Client: Which surface of the target, a bacterial ArsR-family transcriptional regulator, does this nanobody cover?

The target sequence is: MLKDYEIERLSYLFKILGDPTRIKILSILDKKELCVNDIADKLNISVSAVSHQLNNLKVAKLVKSRRDGKNIYYTLDDDHVEKLFENALEHIRHG

The starting nanobody is: QVQLVESGGGLVQAGGSLRLSCGASGTISNIYAMGWYRQASGKQRELVASIFHNYLEVYADSVKGRFTISRDNAKNTVYLQMNSLKPEDTAVYYCKAETAKGKKLKDYWGQGTQVTVSS

Predicted structure:
């Protein structure tokens, strides 16, 4: 049985995932660790746009960060986030 | 040792089409991404198109709607279908592959193939 706060948190999670740019960022972070500049270069979007989206994803606990020297590196928050994305992708491809 | 080999370049009139291919000469495992970059004379190398994890395609704004990237996973081959070519598409086109070593990536580059689009 889902509790009310779990329903709210799931609804918020899917709302955050409902953005094309955030989906692209999650996709390139699947099983990888990248800094903001790497993400921006790979997706061909501005560093400021990536930073903004990473903040939204971090608040939603979809990504996490660590500092290593001058750089901040991002990964998907945990293995469940990886599986969630991969399962959703598999689902839409079965059409 | 892995080497990338581009093919399919050449001279074409504006409005025409070309299909570029890029294959690996050796075995590549754990491919994260494959893509195409181009460098016009006197300019920096720029992204044309990339495909990540076989499901995310990224295009430069200048080629969206005209170019299509695709990948044959069985052969570790990437293709670039270039339609409605313009003189500004004239450049050397380079193939890139990124492979995973854990969470880090290693880049491989081809030698390039010339594409020339005449008026």

Consultant: Mainly two helical stretches and the loop between them, where target Ile28 and Leu43 lie among charged residues such as Lys24, Lys32, Glu33 and Lys42. Numbering is sequential along each chain, with no antibody scheme. All structures and binding changes here are computed, not measured. The reference is the best design so far.

Client: Binder Phe52, in CDR2, rests against target Ile28 and Lys42. How does binding shift with p.Phe52Gln?

Consultant: It is predicted to shift downward, and no reliable pose emerges. Polar glutamine probably covers isoleucine and lysine's hydrocarbon stem less well than a ring.

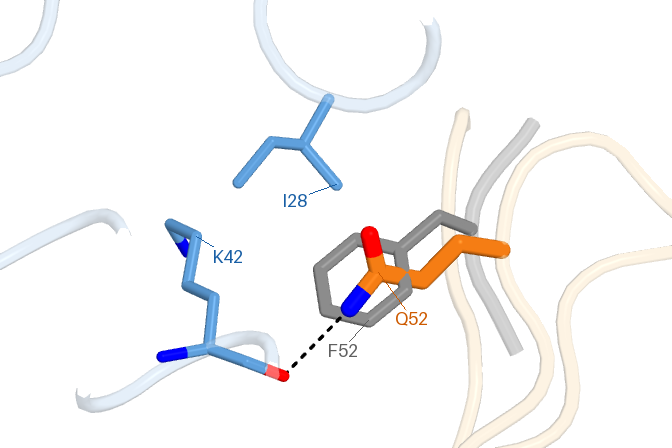
Binder p.Phe52Gln beside target Ile28 and Lys42, with the old side chain gray, the new orange and target residues blue. Only one of the repeated predictions is pictured each time, with dashes for its possible hydrogen bonds; the discussion ignores those that don't recur across predictions.

Client: Binder Ala33, in CDR1, has no steady contact, and Glu98, in CDR3, forms a salt bridge with target Lys42. Is p.Ala33Phe with p.Glu98Asp favourable?

Consultant: Yes, it is predicted to be, and this becomes the reference. Phe33 lies against target Lys42, while Asp98 keeps the bridge despite nearing target Asp38. Binder Tyr37 gains a hydrogen bond to target Asp41. Enclosing Lys42 more fully may help, but neither mutation can take sole credit.

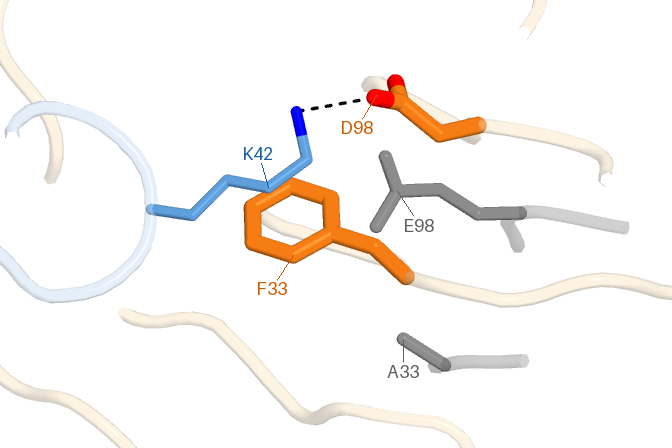
Binder p.Glu98Asp and p.Ala33Phe around target Lys42.

Client: Binder Tyr32 touches target Ile28, Lys32 and Lys42, and hydrogen-bonds to Ile28's backbone. In CDR3, Lys103 meets target Lys32 and Glu33, and Lys104 sits near target Arg66. Do p.Tyr32Trp, p.Lys103Arg and p.Lys104Arg destabilize the association?

Consultant: No, predicted stability is about the same, so the reference stays. Trp32 keeps the packing without the hydrogen bond, Arg103 keeps a backbone bond to target Glu33, and Arg104 forms a salt bridge with that glutamate. Gains and losses may cancel.

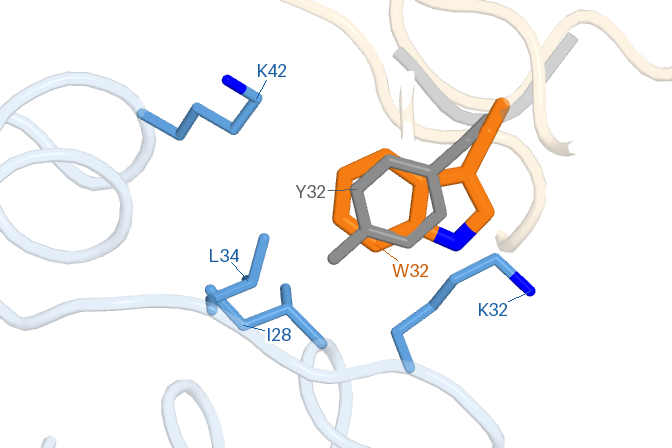
Binder p.Tyr32Trp with target Ile28, Lys32, Leu34 and Lys42.

Client: Binder Phe33, Phe52 and Asp98 all meet target Lys42, with Phe52 also reaching Ile28 and Leu43. Any benefit from p.Phe33Asn, p.Phe52Val and p.Asp98Asn?

Consultant: None; they are a large predicted liability, leaving the pose uncertain. Removing both rings and the charge plausibly dismantles the site holding Lys42.

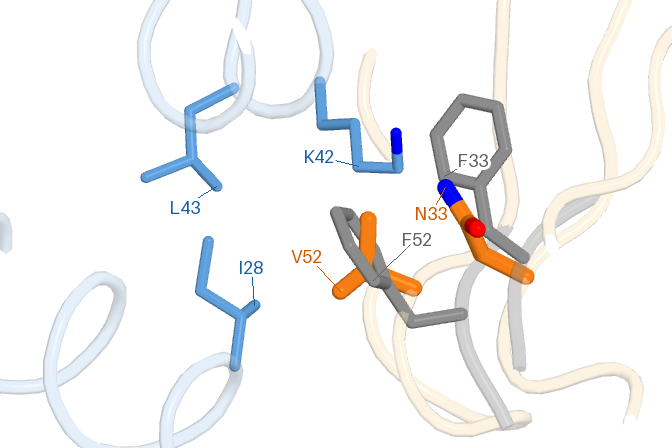
Binder p.Phe52Val and p.Phe33Asn, overlaid on the earlier pose, with target Ile28, Lys42 and Leu43.

Client: In CDR2, binder Leu56 leans on target Lys24, and Tyr59 grazes target Asn44. Is the variant with p.Leu56Tyr and p.Tyr59Asn tighter or looser?

Consultant: Far looser in the prediction, with no dependable placement. Tyrosine may fit poorly in leucine's space, though the mutation at 59 could also contribute.

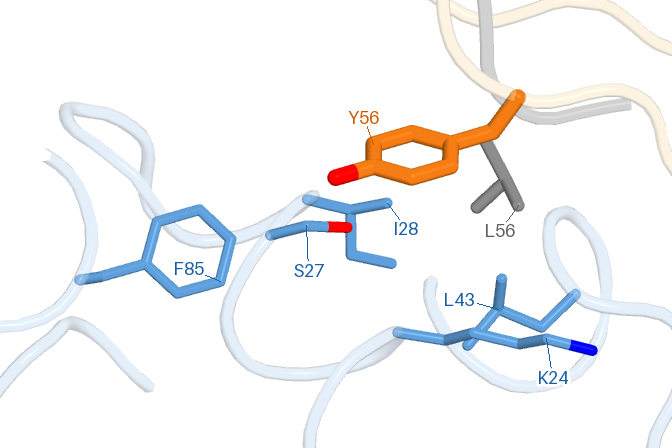
Binder p.Leu56Tyr, overlaid on the earlier pose, with target Lys24, Ser27, Ile28, Leu43 and Phe85.

Client: Binder Tyr32 and Phe33 flank target Lys42, and Lys103 contacts target Lys32 and Glu33. Which way does binding move with p.Tyr32Leu, p.Phe33Asp and p.Lys103Arg?

Consultant: Sharply downward, by prediction, and the pose is unresolved. Arg103 appears in the earlier neutral variant, so I suspect the loss of the CDR1 rings.

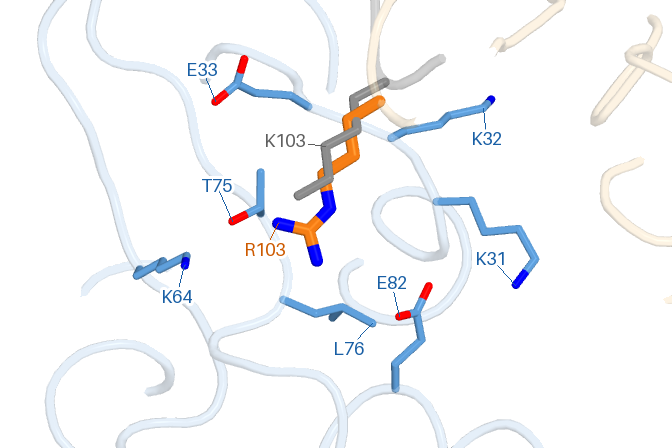
Binder p.Lys103Arg with target Lys31, Lys32, Glu33 and neighbours.

Client: Binder Tyr32 covers target Ile28, Lys32 and Lys42, while Leu105, in CDR3, touches target Lys32 and Leu34. Is p.Tyr32Met with p.Leu105Trp a favourable change?

Consultant: No, it is computed to be strongly unfavourable, with no trustworthy pose. Methionine lacks a flat face and tryptophan may crowd the target loop; either could be responsible.

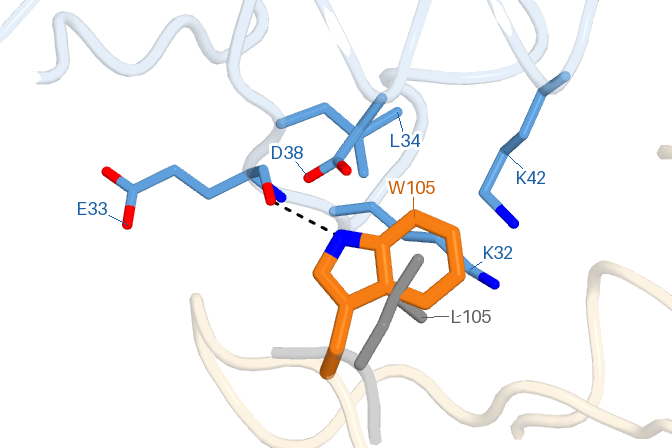
Binder p.Leu105Trp with target Lys32, Glu33, Leu34, Asp38 and Lys42.

Client: Binder Phe33 sits against target Lys42. Does p.Phe33Gly alone make the association less stable?

Consultant: Yes, far less stable in the model, which finds no convincing pose. This isolates position 33. Glycine removes the cover over the lysine and may also loosen CDR1.

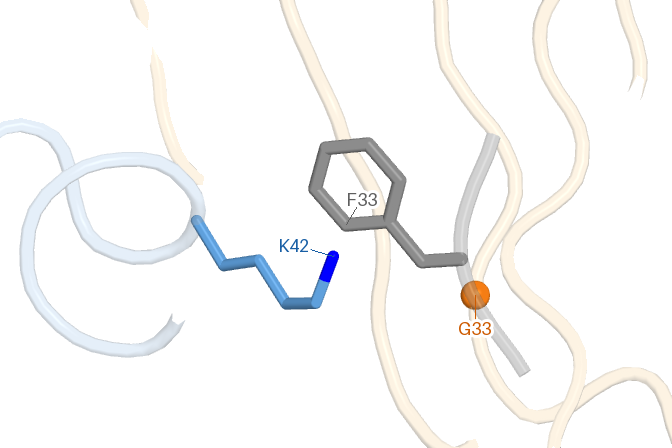
Binder p.Phe33Gly beside target Lys42.

Client: Binder Tyr32 contacts target Ile28, Lys32 and Lys42, Tyr55 in CDR2 has no steady partner, and Lys103 meets target Lys32 and Glu33. Any benefit from p.Tyr32Trp, p.Tyr55Gly and p.Lys103Arg?

Consultant: Yes, a predicted benefit, and all three carry forward. Trp32 keeps the packing, Arg103 also reaches target Lys31, and binder Gly102 regains a backbone bond to target Lys32. Gly55 has no steady contact. The neutral variant shares Trp32 and Arg103, so having Gly55 or retaining Lys104 may matter, but the contacts don't settle it.

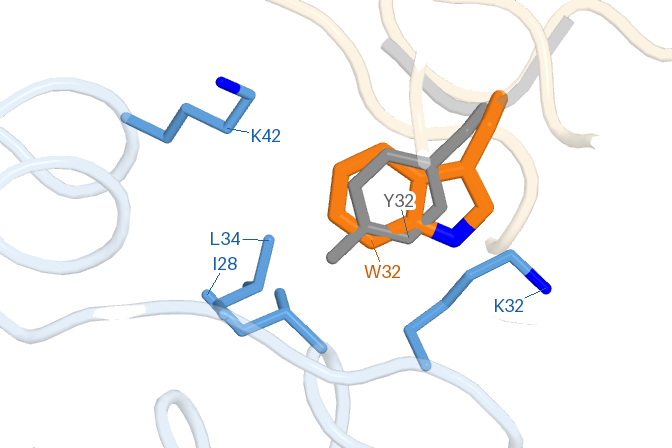
Binder p.Tyr32Trp with target Ile28, Lys32, Leu34 and Lys42.

Client: Binder Arg103 lies along target Lys31 and Lys32 and bonds to Glu33's backbone. Leu105 touches target Lys32 and Leu34. Tighter or looser with p.Arg103Gly and p.Leu105Val?

Consultant: Neither; predicted affinity roughly matches the reference, which stays. Gly103 keeps the bond to Glu33, since it runs between backbones, and Val105 still touches Lys32. Neither long side chain seems essential here.

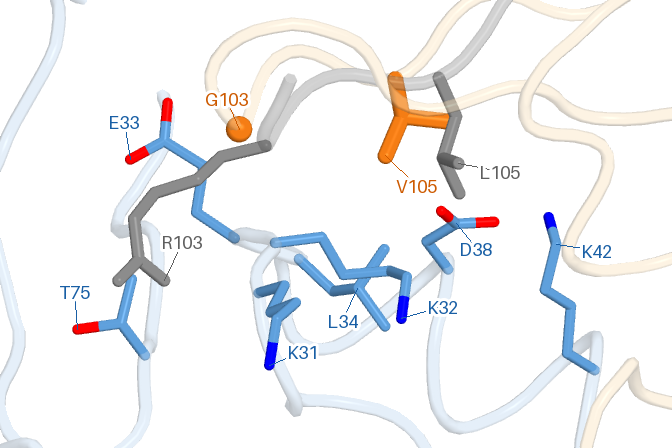
Binder p.Arg103Gly and p.Leu105Val with target Lys31, Lys32, Glu33, Leu34 and neighbours.

Client: Binder Phe33 covers target Lys42, and Lys104 is close to the like-charged target Arg66. How does binding respond to p.Phe33Asp with p.Lys104Arg?

Consultant: It is predicted to fall steeply. Asp33 forms a salt bridge with target Lys42 and Arg104 with target Glu33, but binder Tyr37, Phe52 and Leu105 lose packing. Exposed salt bridges compete with water and probably cannot replace the ring's fit.

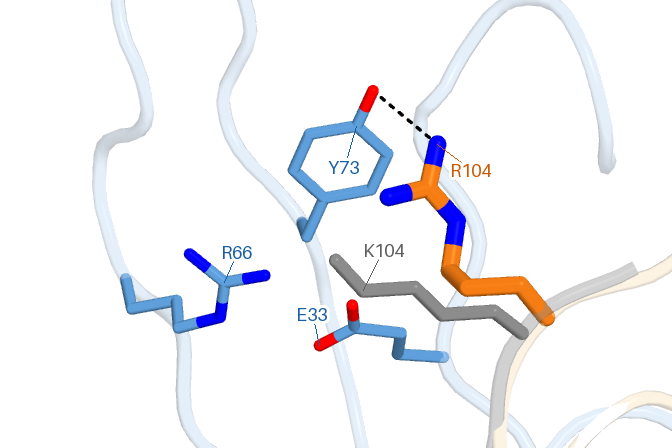
Binder p.Lys104Arg with target Glu33, Arg66 and Tyr73.

Client: Binder Phe52 spans target Ile28, Lys42 and Leu43, and Gly102's backbone bonds to target Lys32. Are p.Phe52Leu and p.Gly102Trp favourable together?

Consultant: No, the prediction is strongly unfavourable and the pose indeterminate. Leucine may underfill the patch, or replacing glycine may distort CDR3.

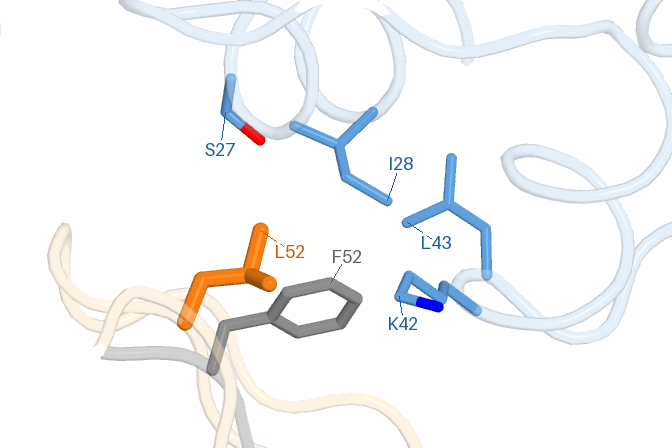
Binder p.Phe52Leu with target Ser27, Ile28, Lys42 and Leu43.

Client: Binder Leu56 rests on target Lys24. Does p.Leu56Arg destabilize the complex?

Consultant: Yes, greatly, according to the model, and no credible pose remains. Arginine brings positive charge toward a lysine. Since the tyrosine variant also fares badly, a compact nonpolar side chain seems to suit this spot.

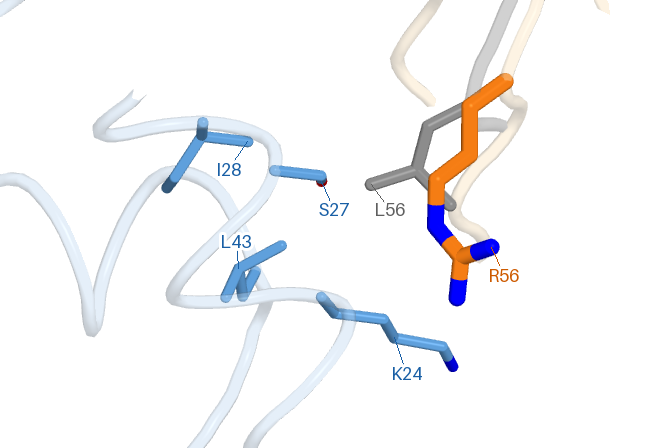
Binder p.Leu56Arg, overlaid on the earlier pose, with target Lys24, Ser27, Ile28 and Leu43.

Client: Binder Trp32 covers target Ile28, Lys32 and Lys42, and Arg103 contacts target Lys31 through Glu33. Any gain from p.Trp32Phe with p.Arg103Gly?

Consultant: None; it is a large predicted liability. Phe32 touches target Leu34 but loses Ile28, and Gly103 has no steady contact. Gly103 is tolerated alongside Val105, so the smaller ring, which cannot hydrogen-bond, may be the problem, alone or in combination.

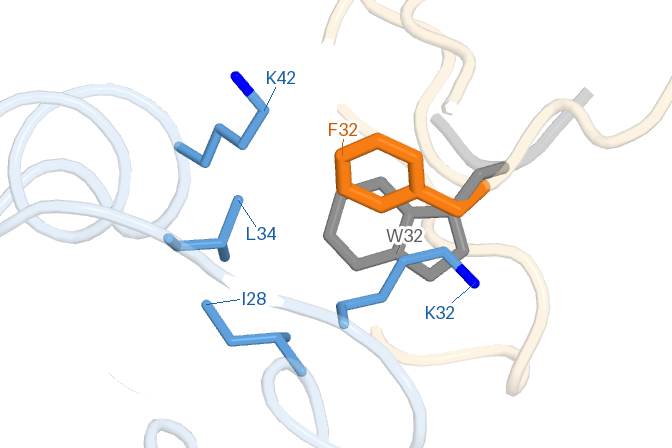
Binder p.Trp32Phe with target Ile28, Lys32, Leu34 and Lys42.

Client: With binder Phe33 against target Lys42, is p.Phe33Gln tighter or looser?

Consultant: Looser, as modelled. Gln33 only brushes Lys42, and binder Tyr37 and Leu105 lose packing with target Asp41 and Leu34, respectively. Together with the glycine and aspartate variants, this suggests the lysine needs a broad nonpolar face.

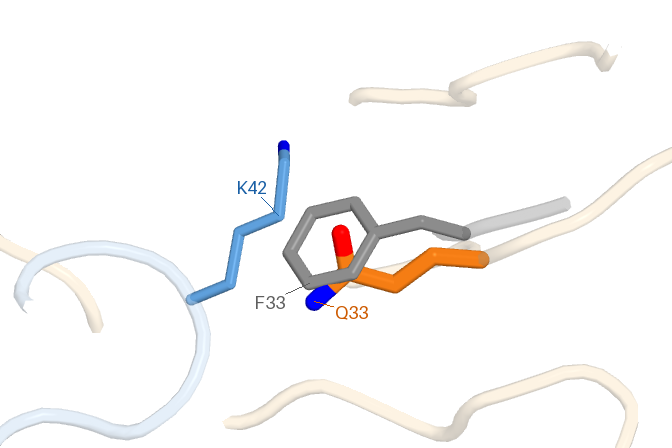
Binder p.Phe33Gln beside target Lys42.

Client: Binder Trp32 meets target Ile28, Lys32 and Lys42, and Ala100, in CDR3, touches target Lys32. Where do p.Trp32Ser and p.Ala100Gln take binding?

Consultant: Far downward in the prediction. Ser32 retains only target Lys32. Gln100 adds a hydrogen bond to target Glu33's backbone, which probably cannot repay the lost aromatic surface.

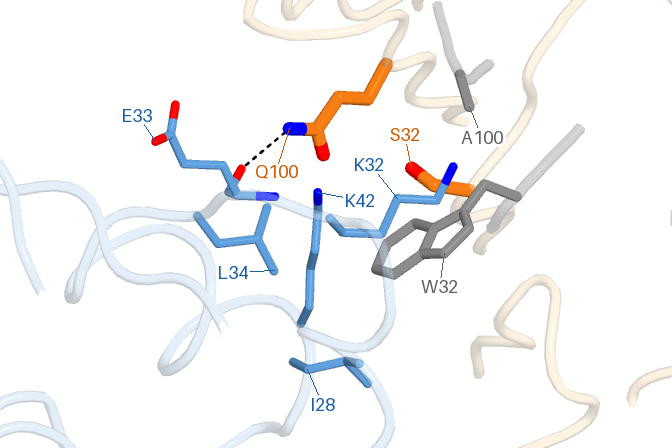
Binder p.Trp32Ser and p.Ala100Gln with target Ile28, Lys32, Glu33, Leu34 and Lys42.

Client: Binder Leu105 sits against target Lys32 and Leu34. Is p.Leu105Ser favourable?

Consultant: Yes, it is predicted to be, and it becomes the reference. Ser105 makes only glancing contacts, but binder Trp32 now reaches target Leu34. Salt bridges also appear from binder Lys96 to target Asp41 and from binder Asp98 to target Lys32. A small polar residue apparently lets its neighbours settle closer.

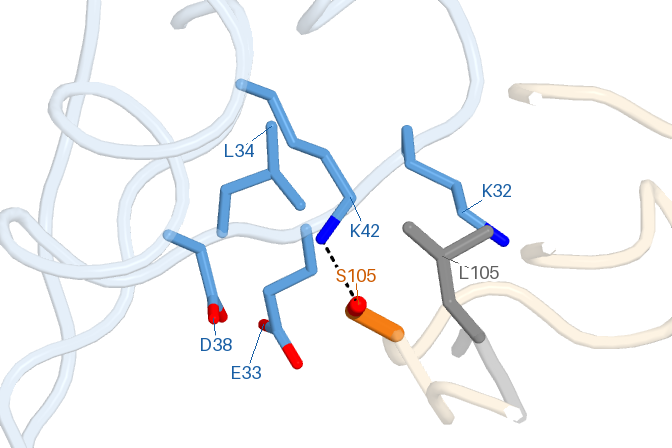
Binder p.Leu105Ser with target Lys32, Glu33, Leu34, Asp38 and Lys42.

Client: Binder Tyr59 skims target Asn44, and Ser105 lightly touches target Lys32 through Leu34, Asp38 and Lys42. Do p.Tyr59Gln and p.Ser105Tyr make the association less stable?

Consultant: Yes, predicted stability drops. Gln59 still skims Asn44, and Tyr105 hydrogen-bonds to target Glu33's backbone. However, both newly gained salt bridges vanish and binder Trp32 leaves target Ile28. Bulk at 105 is the likelier cause, though it isn't isolated.

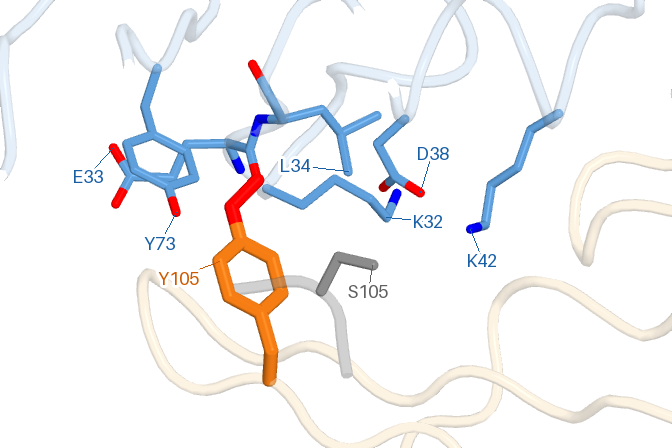
Binder p.Ser105Tyr with target Lys32, Glu33, Leu34, Asp38, Lys42 and Tyr73.

Client: Which design comes out best overall?

Consultant: The one carrying p.Tyr32Trp, p.Ala33Phe, p.Tyr55Gly, p.Glu98Asp, p.Lys103Arg and p.Leu105Ser. Its interface is confidently modelled, and it is predicted to bind far better than the start.

Its sequence is: QVQLVESGGGLVQAGGSLRLSCGASGTISNIWFMGWYRQASGKQRELVASIFHNGLEVYADSVKGRFTISRDNAKNTVYLQMNSLKPEDTAVYYCKADTAKGRKSKDYWGQGTQVTVSS

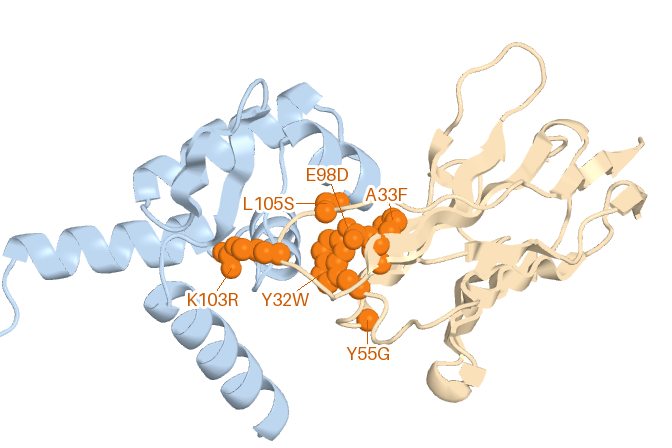
The final complex, with the target pale blue, the binder pale orange and side chains differing from the start as orange spheres.

Client: What does this target want from a binder?

Consultant: The predictions favor aromatic cover for target Lys42 and nearby Ile28, Leu34 and Leu43: tryptophan or tyrosine at binder position 32, and phenylalanine at 33 and 52. They favor leucine at 56 against target Lys24, and small serine at 105. Around that core, the best model pairs binder Lys96, Asp98, Lys104 and Asp107 with target Asp41, Lys32, Asp68 and Lys42, respectively, while position 103 holds target Glu33 through its backbone. The predictions argue against small or polar replacements for the rings, even ones offering a salt bridge, against positive charge at 56, and, more tentatively, against bulk at 105.